# Tuning a minibinder against a Mucilaginibacter DUF1896 protein

The target is a DUF1896 domain-containing protein from Mucilaginibacter.

Target sequence: MKELLINKLYSYLLDNHLDLLIALQEDHRLTHYLETKVGSVKELYEGLQAESRPAYVIEALCLEELTRDLRPSRFEYMRSLLEQEFESEYQHMADSGILTYEVISLIGACEPVFEVFSFSEDNEDDKELKYALIGMIAEYLER

Starting binder sequence: MSRDEELKEDLRDDFEDFLKKYGGLTEEDREEFYRELDREGDDRRIFLVFARFMLRAYARYKEEEERA

Folding the sequences together gives this model.
């Protein structure tokens, strides 16, 4: 279970939190981070195993807990918004190999907007958040 | 009514709802927002005006909160 959850958390970071993954790798802290995080849910999965719960249920519950403080991802929100609302620019960034860098830079430029809304799962669908970010991205890209 | 005018009207309503929460703008600022919004004809620029005034209102709200 422990090794499986480490692999799933790594895949979650790769898919949803590439900014964090890169930062941890550069600081040589990735392995320690993954092991510490998964260790924090050890009592959870051992308890569920003792209750003979199905493996897929245990994995889902543990992954939900492991990612609770990682959701919502500003990186994935920004990447998706850029792909949806700035398709041509997104494709150029992807083709040029600078997409990840530009998304990280945009998160920094848009920090005040994320703070205004206290960006959370409760407001991921907020249209005013989306509108404000589109405006900020447009200004950033005109530089 | 054009699509741009519908968007502008919708953003005026959204901005007024935002101000009920953060209340940090003067009547002069509100009038400036409406003028700047009316001046833009491109959706992306219209959203930028909205973002700028929203951030201005929030910054004043936080400044006043810290002085209290």
């Amino acid at each position: 279970m422990k090794e499986l959850l480490i692999n799933k958390l790594y895949s979650y970071l790769l898919d949803n939190h590439l900014d964090l993954l890169i930062a941890l790798q550069e600081d040589h802290r990735l392995t320690h981070y993954l092991e510490t995080k998964v260790g924090s849910v050890k009592e959870l999965y051992e308890g569920l195993q003792a209750e003979s719960r199905p493996a897929y249920v245990i994995e889902a519950l543990c992954l939900e807990e492991l990612t609770r403080d990682l959701r919502p991802s500003r990186f994935e929100y920004m990447r998706s918004l850029l792909e949806q609302e700035f398709e041509s620019e997104y494709q150029h960034m992807a083709d040029s190999g600078i997409l990840t860098y530009e998304v990280i830079s945009l998160i920094g430029a848009c920090e005040p907007v994320f703070e205004v809304f206290s960006f959370s799962e409760d407001n991921e669908d907020d249209k005013e958040l989306k509108y404000a970010l589109i405006g900020m991205i447009a200004e950033y890209l005109e530089r | 009514m054009s699509r741009d005018e519908e968007l502008k009207e919708d953003l005026r309503d959204d901005f007024e709802d935002f101000l009920k929460k953060y209340g940090g703008l003067t009547e002069e600022d509100r009038e400036e927002f409406y003028r700047e919004l009316d001046r833009e004809g491109d959706d992306r620029r219209i959203f930028l005006v909205f973002a700028r005034f929203m951030l201005r209102a929030y910054a004043r709200y936080k400044e006043e909160e810290e002085r209290a």

Every structure and outcome here is a model's prediction, and none comes from an experiment.

## Step 1: F18L, R44S, F50Y, A51E

For binding to the target, the binder mutations F18L, R44S, F50Y and A51E are together predicted to be strongly detrimental. No reliable complex emerges, so only the old contacts offer clues. Serine cannot reproduce binder Arg44's salt bridge to target Glu89, and glutamate puts a charge where binder Ala51 meets the target's nonpolar Ala132 and Met136. Either could contribute. The starting design remains the parent, the best design so far.

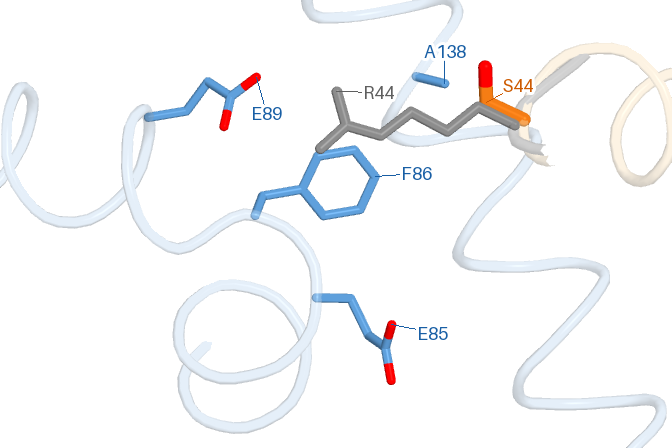
R44S, overlaid on the parent's pose near target Glu85, Phe86, Glu89 and Ala138, with the old side chain gray, the new one orange and target residues blue. These views use one predicted model apiece and draw its polar contacts as dashes; the text goes by what most predictions agree on, which may be fewer bonds.

## Step 2: L48K, F50W, M54V

Incorporating L48K, F50W and M54V is expected to boost affinity. On the binder's third helix, Lys48 forms salt bridges to target Glu139 and Glu142, although binder Arg52 loses its own to Glu139. Binder Trp50 keeps phenylalanine's contacts with target Glu128 and Tyr131, reaches Ala132, and hydrogen-bonds to the Glu128 backbone, as its ring NH allows. The smaller Val54 still touches target Val116 and Phe117. The credit cannot be divided, and all three mutations pass into the new parent.

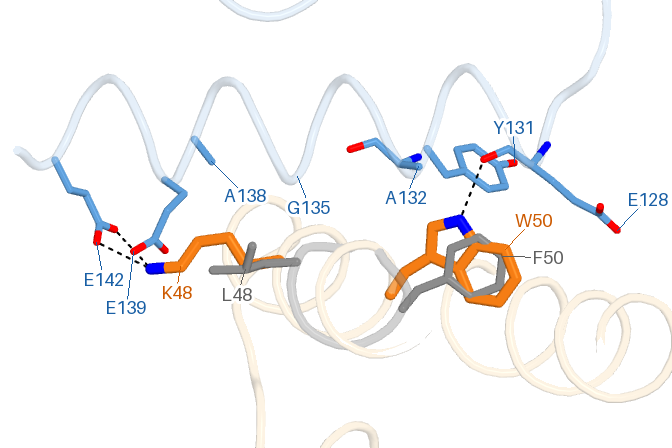
L48K and F50W with target Glu128, Tyr131, Ala132, Glu139 and Glu142.

## Step 3: F18Y, Y22R, A51N

With F18Y, Y22R and A51N, predicted binding weakens sharply. Binder Tyr18, on the first helix, loses touch with target Val116. In the following loop, Arg22 gives up tyrosine's contact and backbone hydrogen bond with that same valine. Binder Asn51 brings a polar amide against target Ala132, Gly135 and Met136. A poorer match to these nonpolar surfaces may explain the drop, and the parent stays.

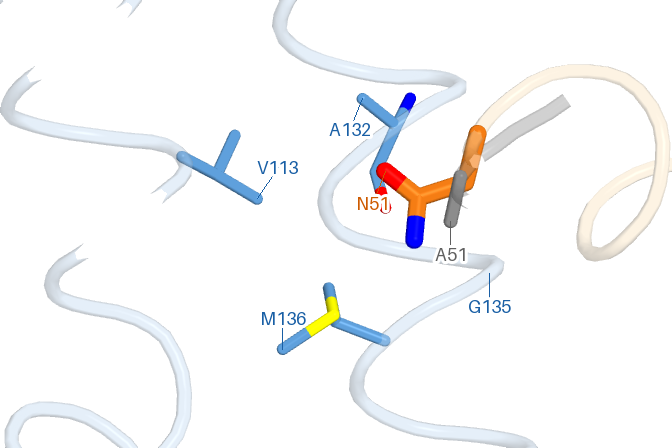
A51N beside target Val113, Ala132, Gly135 and Met136.

## Step 4: F47P, K48R, V54A

The predicted effect of F47P, K48R and V54A, judged against the parent, is a large reduction in binding. The model finds no dependable arrangement. Proline is a plausible culprit, since it disrupts helices and removes the ring lying against target Tyr131 and Ile134. Alanine also offers less surface to target Val116 and Phe117, while arginine preserves lysine's charge.

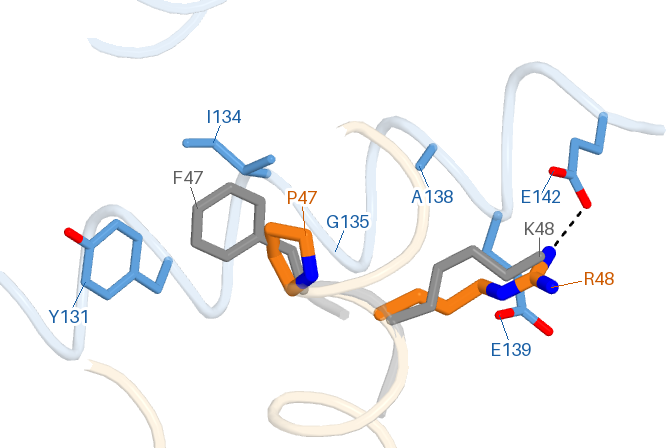
F47P and K48R near target Tyr131, Ile134, Glu139 and Glu142.

## Step 5: R44H, W50M, Y58Q

For binding, R44H, W50M and Y58Q are predicted to be detrimental. Binder His44 still touches target Phe86 but lacks the salt bridge to Glu89. Met50 covers the same target residues as tryptophan without the backbone hydrogen bond, and Gln58 drops tyrosine's hydrogen bond to target Glu115. New salt bridges from binder Lys21 to target Asp126 and Glu128 apparently do not compensate.

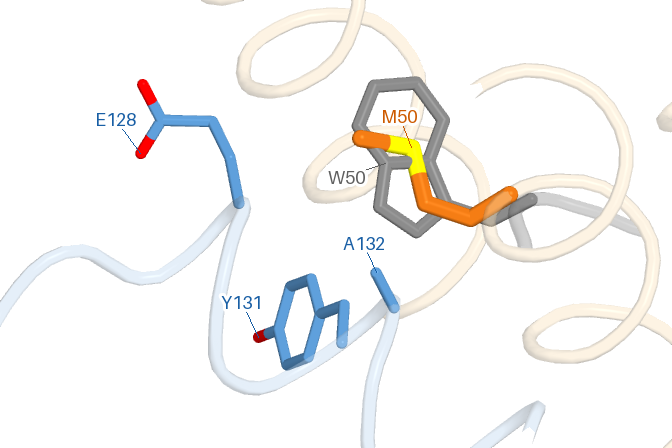
W50M against target Glu128, Tyr131 and Ala132.

## Step 6: L55W

Incorporating L55W alone is expected to reduce affinity greatly. The parent's Leu55 rests against target Pro112 and Met136, whereas the variant has no trustworthy pose. Both side chains are hydrophobic, so the likely problem is that tryptophan's broad, rigid rings do not fit.

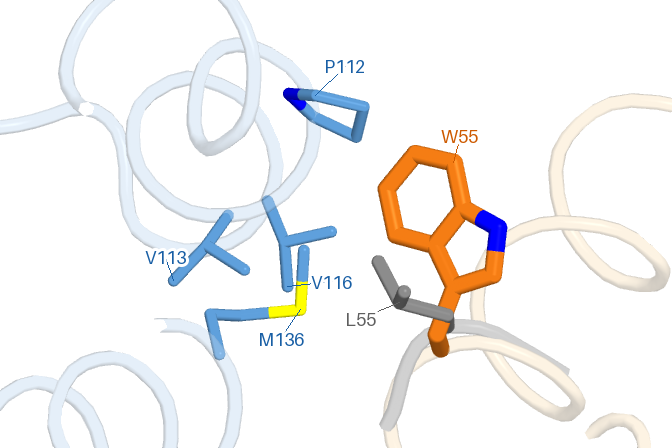
L55W, overlaid on the parent's pose near target Pro112, Val113, Val116 and Met136.

## Step 7: W50I

With W50I, modelled binding weakens greatly. Binder Ile50 still meets target Tyr131 and Ala132 but neither touches Glu128 nor hydrogen-bonds to its backbone. Binder Lys48 also loses contact with target Gly135. A short, branched side chain probably cannot cover this stretch of surface, so Trp50 stays.

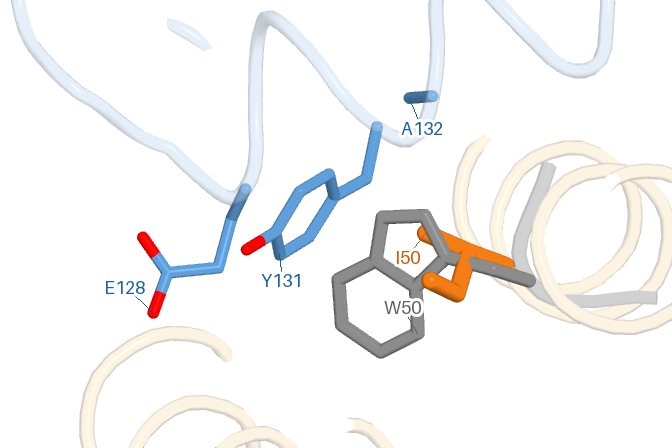
W50I beside target Glu128, Tyr131 and Ala132.

## Step 8: F47R

The computed effect of F47R on binding is a large reduction. A long, charged side chain replaces the ring that contacts target Tyr131 and Ile134. With no credible complex to inspect, the cause remains open.

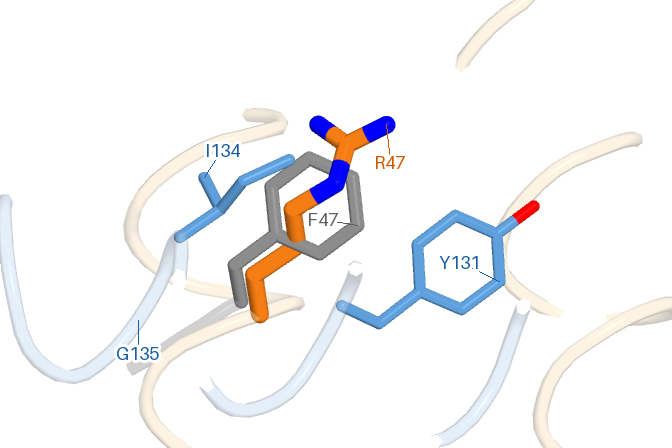
F47R near target Tyr131, Ile134 and Gly135.

## Step 9: Y22K, R44K, K48T, V54T

For binding, Y22K, R44K, K48T and V54T are predicted to be detrimental. The binder shifts, and its Lys22 makes no lasting contact. Lys44 keeps a positive charge yet misses target Glu89. Thr48 hydrogen-bonds to the backbone of target Gly135 in place of the salt bridges to Glu139 and Glu142. The polar Thr54 leaves target Val116 and only grazes Phe117 and Ala132. These losses probably add up.

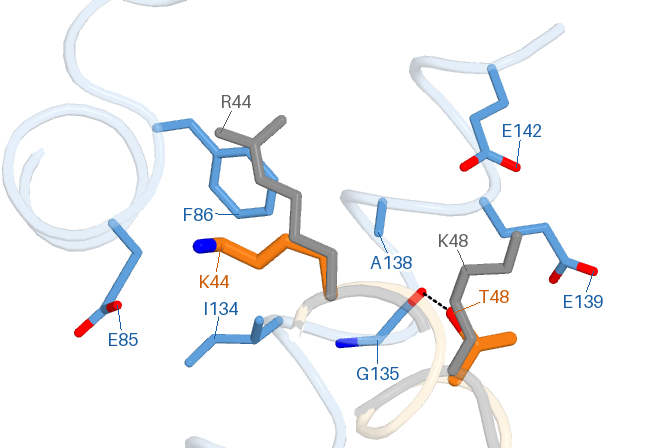
R44K and K48T with target Glu85, Phe86, Gly135, Glu139 and Glu142.

## Step 10: F18Q, R44V, W50M, V54W

Incorporating F18Q, R44V, W50M and V54W is expected to cut affinity sharply, and the model cannot place the binder with confidence. The parent's Phe18 and Val54 both touch target Val116 and Phe117; one becomes polar here and the other much bulkier. Valine also cannot pair with target Glu89, nor can methionine supply tryptophan's hydrogen bond. No single cause can be picked out.

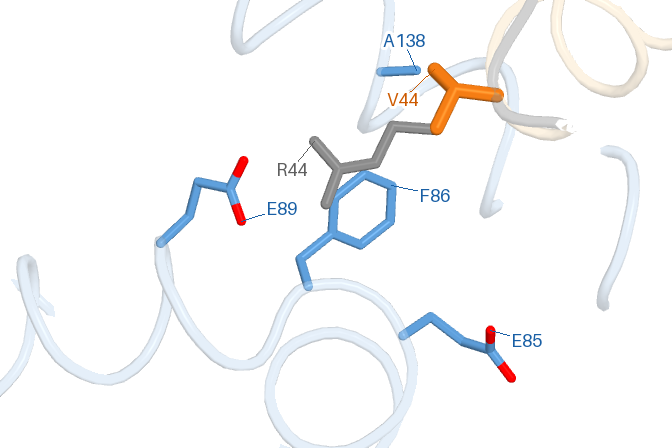
R44V, overlaid on the parent's pose near target Glu85, Phe86, Glu89 and Ala138.

## Step 11: F47I

With F47I, predicted binding weakens drastically, leaving no convincing pose. Hydrophobicity alone thus seems insufficient beside target Tyr131 and Ile134. Isoleucine branches close to the backbone, which might sit awkwardly at this point in the binder's helix.

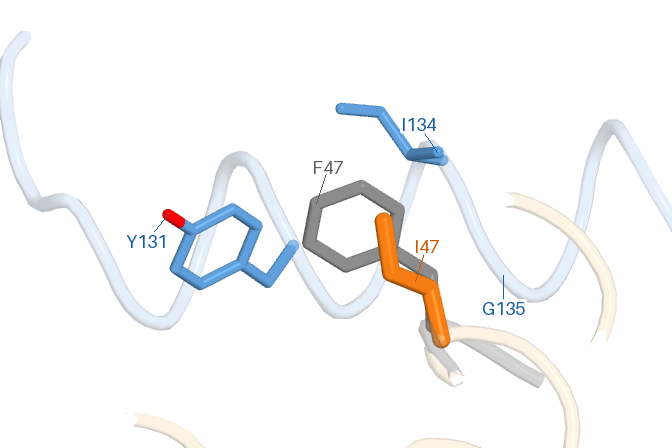
F47I near target Tyr131, Ile134 and Gly135.

## Step 12: F47W, K48G, W50M, L55I

The predicted effect of F47W, K48G, W50M and L55I on binding is a large reduction. How the variant would dock is unresolved. Glycine removes the side chain that pairs with target Glu139 and Glu142 and tends to loosen helices, while the other mutations reshape the same binder face. Their individual costs are unknown.

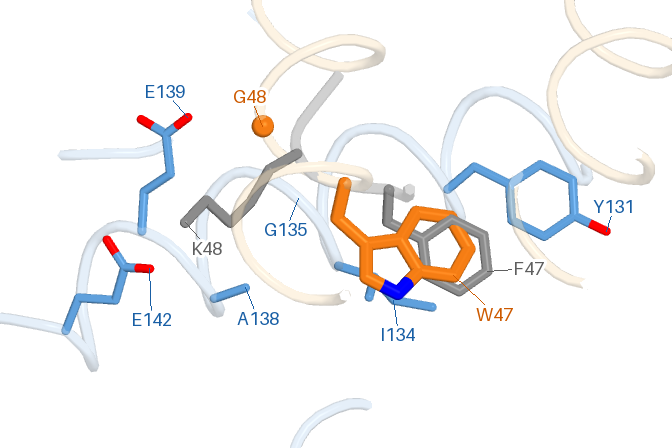
F47W and K48G near target Tyr131, Ile134, Glu139 and Glu142.

## Step 13: F47V, K48Y, V54W, L55M

For binding, F47V, K48Y, V54W and L55M are predicted to be highly detrimental. The model settles on no reliable complex. Valine shares the branching of isoleucine in step 11, tyrosine may crowd target Gly135 and Ala138, and tryptophan may overfill the space by target Val116. These are suspicions only.

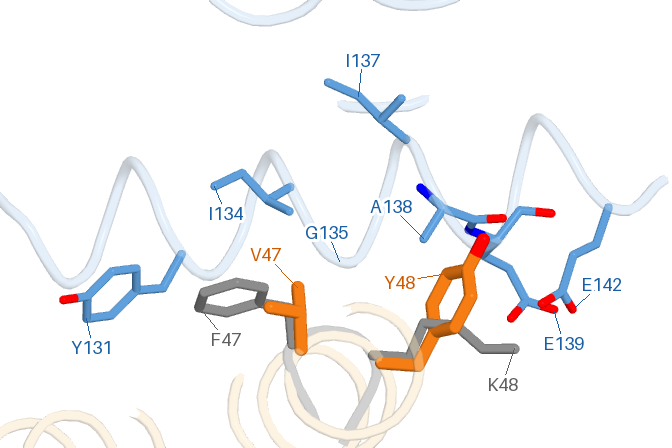
K48Y and F47V, overlaid on the parent's pose near target Tyr131, Ile134, Gly135, Ala138 and Glu139.

## Step 14: D17L, F18N, A51I

Incorporating D17L, F18N and A51I is expected to reduce affinity severely, with no dependable pose. Binder Asp17 has no persistent target contact to lose. More plausibly, asparagine is a poor partner for target Val116 and Phe117, or isoleucine is too large for alanine's place against target Ala132, Gly135 and Met136.

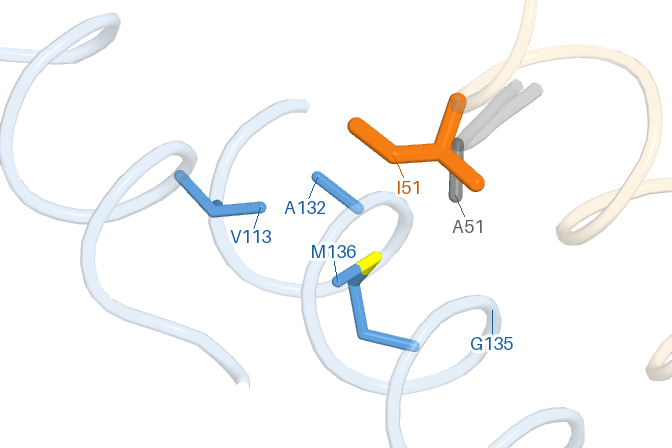
A51I near target Val113, Ala132, Gly135 and Met136.

## Step 15: F47S

With F47S, predicted binding holds roughly steady. Binder Ser47 keeps contact with target Ile134 and loses Tyr131, so the phenyl ring appears dispensable. Steps 8 and 11 may therefore reflect what arginine and isoleucine introduce more than what they remove, though the contacts do not show how. The parent keeps Phe47.

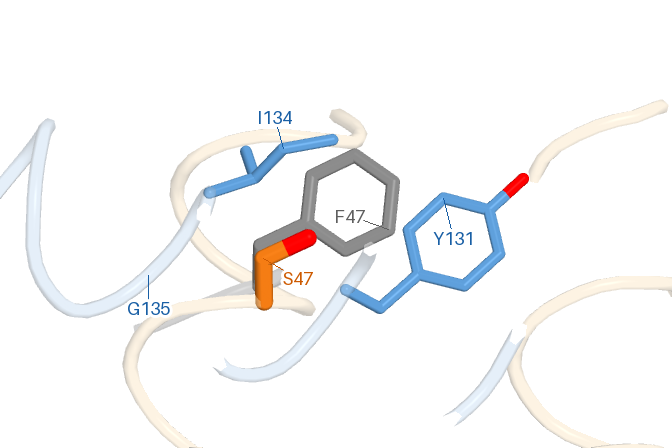
F47S beside target Tyr131, Ile134 and Gly135.

## Step 16: D14G, F47K, W50F

The modelled effect of D14G, F47K and W50F on binding is about neutral. Binder Lys47 lies along target Tyr131 and Ile134, so positive charge alone is unlikely to explain step 8. Phe50 lacks tryptophan's hydrogen bond but retains its other contacts and adds target Phe117, suggesting that coverage matters more than that bond. Gly14 removes an acid near target Glu128, which could offset losses elsewhere. The parent is unchanged.

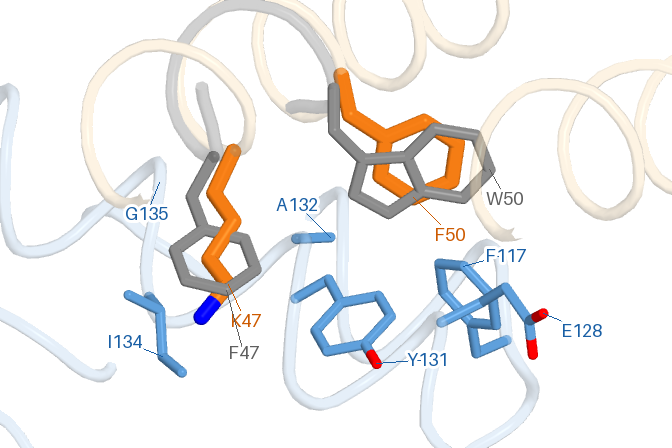
W50F and F47K with target Phe117, Glu128, Tyr131, Ala132 and Ile134.

## Step 17: K48M

For binding, K48M is predicted to be beneficial. Binder Met48 gives up lysine's salt bridges but lies across target Gly135, Ala138, Glu139 and Glu142, while binder Arg45 now pairs with Glu142. A flexible, uncharged chain probably suits this site because it covers the surface without the cost of stripping water from a charge. The variant becomes the parent.

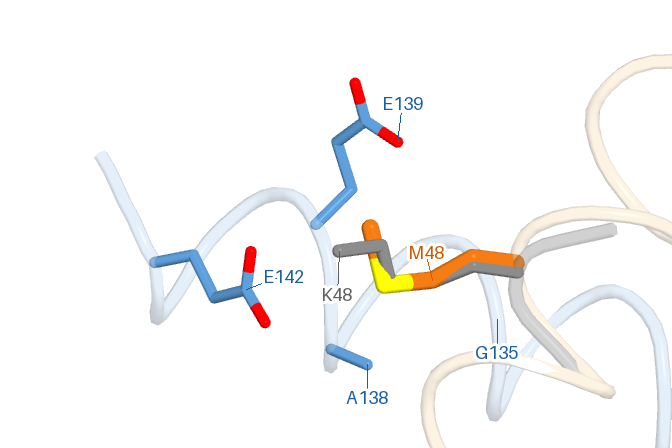
K48M against target Gly135, Ala138, Glu139 and Glu142.

## Step 18: D10E, R12K, G24V, R45E

Incorporating D10E, R12K, G24V and R45E is expected to reduce affinity. Binder Glu10 preserves the salt bridge to target Lys127 and the hydrogen bond to Tyr131, and binder positions 12 and 24 stay clear of the target. The likeliest cause is R45E, which turns attraction to target Glu142 into repulsion, although an effect on the binder's fold cannot be excluded. None of these mutations is kept.

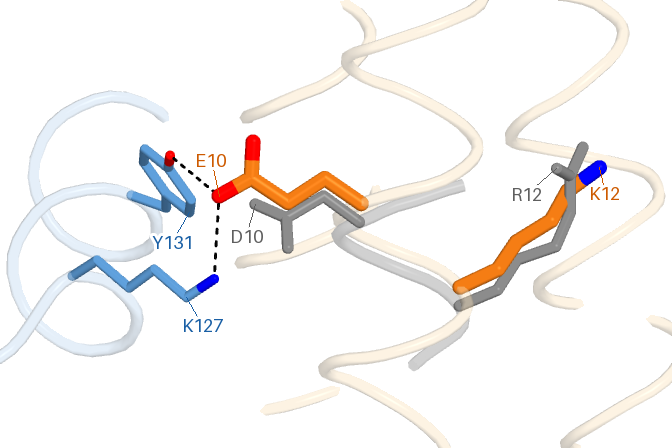
D10E and R12K, shown with target Lys127 and Tyr131.

## Step 19: L7Q, D10E, L11V, A57I

With L7Q, D10E, L11V and A57I, predicted binding improves. Binder Ile57 reaches target Val116, a hydrophobic contact that alanine did not make, although binder Phe18 loses its own contact there. On the first helix, Gln7 gives up a glancing touch on target Tyr131, Val11 stays against that ring, and Glu10 still pairs with target Lys127. Binder Asp14 leaves the like-charged target Glu128 and takes over from position 10 in hydrogen-bonding to Tyr131. Both the added nonpolar contact and the eased repulsion may help, and all four mutations are kept.

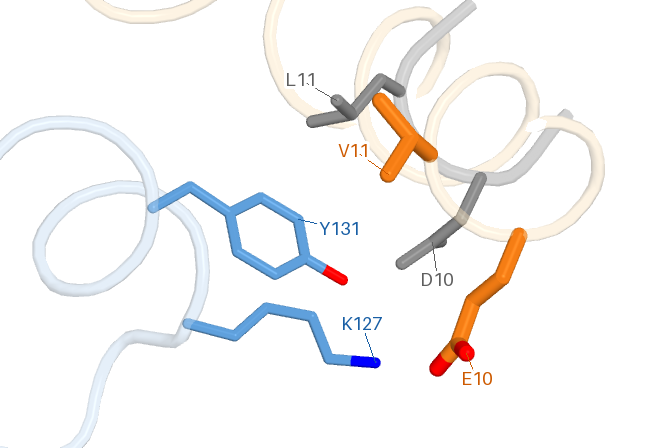
D10E and L11V with target Lys127 and Tyr131.

## What the predictions favor

The best design comes from step 19 and carries L7Q, D10E, L11V, L48M, F50W, M54V and A57I relative to the start. It is predicted to bind far better, with a confidently modelled interface.

Final binder sequence: MSRDEEQKEEVRDDFEDFLKKYGGLTEEDREEFYRELDREGDDRRIFMVWARFVLRIYARYKEEEERA

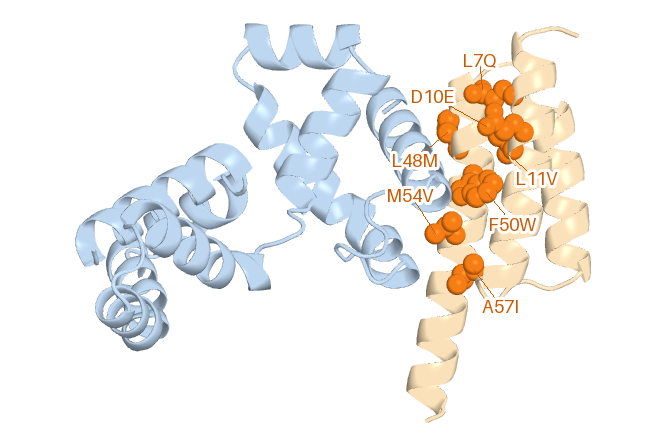
The final complex, with the target pale blue, the binder pale orange and side chains that differ from the start as orange spheres.

The predictions favor a largely nonpolar face on the binder's third helix. Position 50 suits tryptophan, or possibly phenylalanine, spanning target Glu128, Tyr131 and Ala132. Position 48 prefers methionine to lysine, despite the acids nearby. Small Ala51 sits against target Gly135, and Leu55 meets target Pro112 and Met136. Binder Phe18, Tyr22, Val54, Ile57 and Tyr58 together cover the patch around target Val116 and Phe117.

Around this core, the favored charges are complementary. Binder Glu10 and Asp14 pair with target Lys127, while binder Lys21, Arg44, Arg45 and Lys62 pair with target Glu128, Glu89, Glu142 and Glu115, respectively.

The clearest things to avoid in the binder are tryptophan at 55, isoleucine at 50, and arginine or isoleucine at 47, although that position tolerates serine and, in combination, lysine. On weaker evidence from grouped mutations, the predictions also disfavor replacing Phe18 or Arg44, enlarging Ala51, and placing an acid at 45 or proline or glycine within the third helix.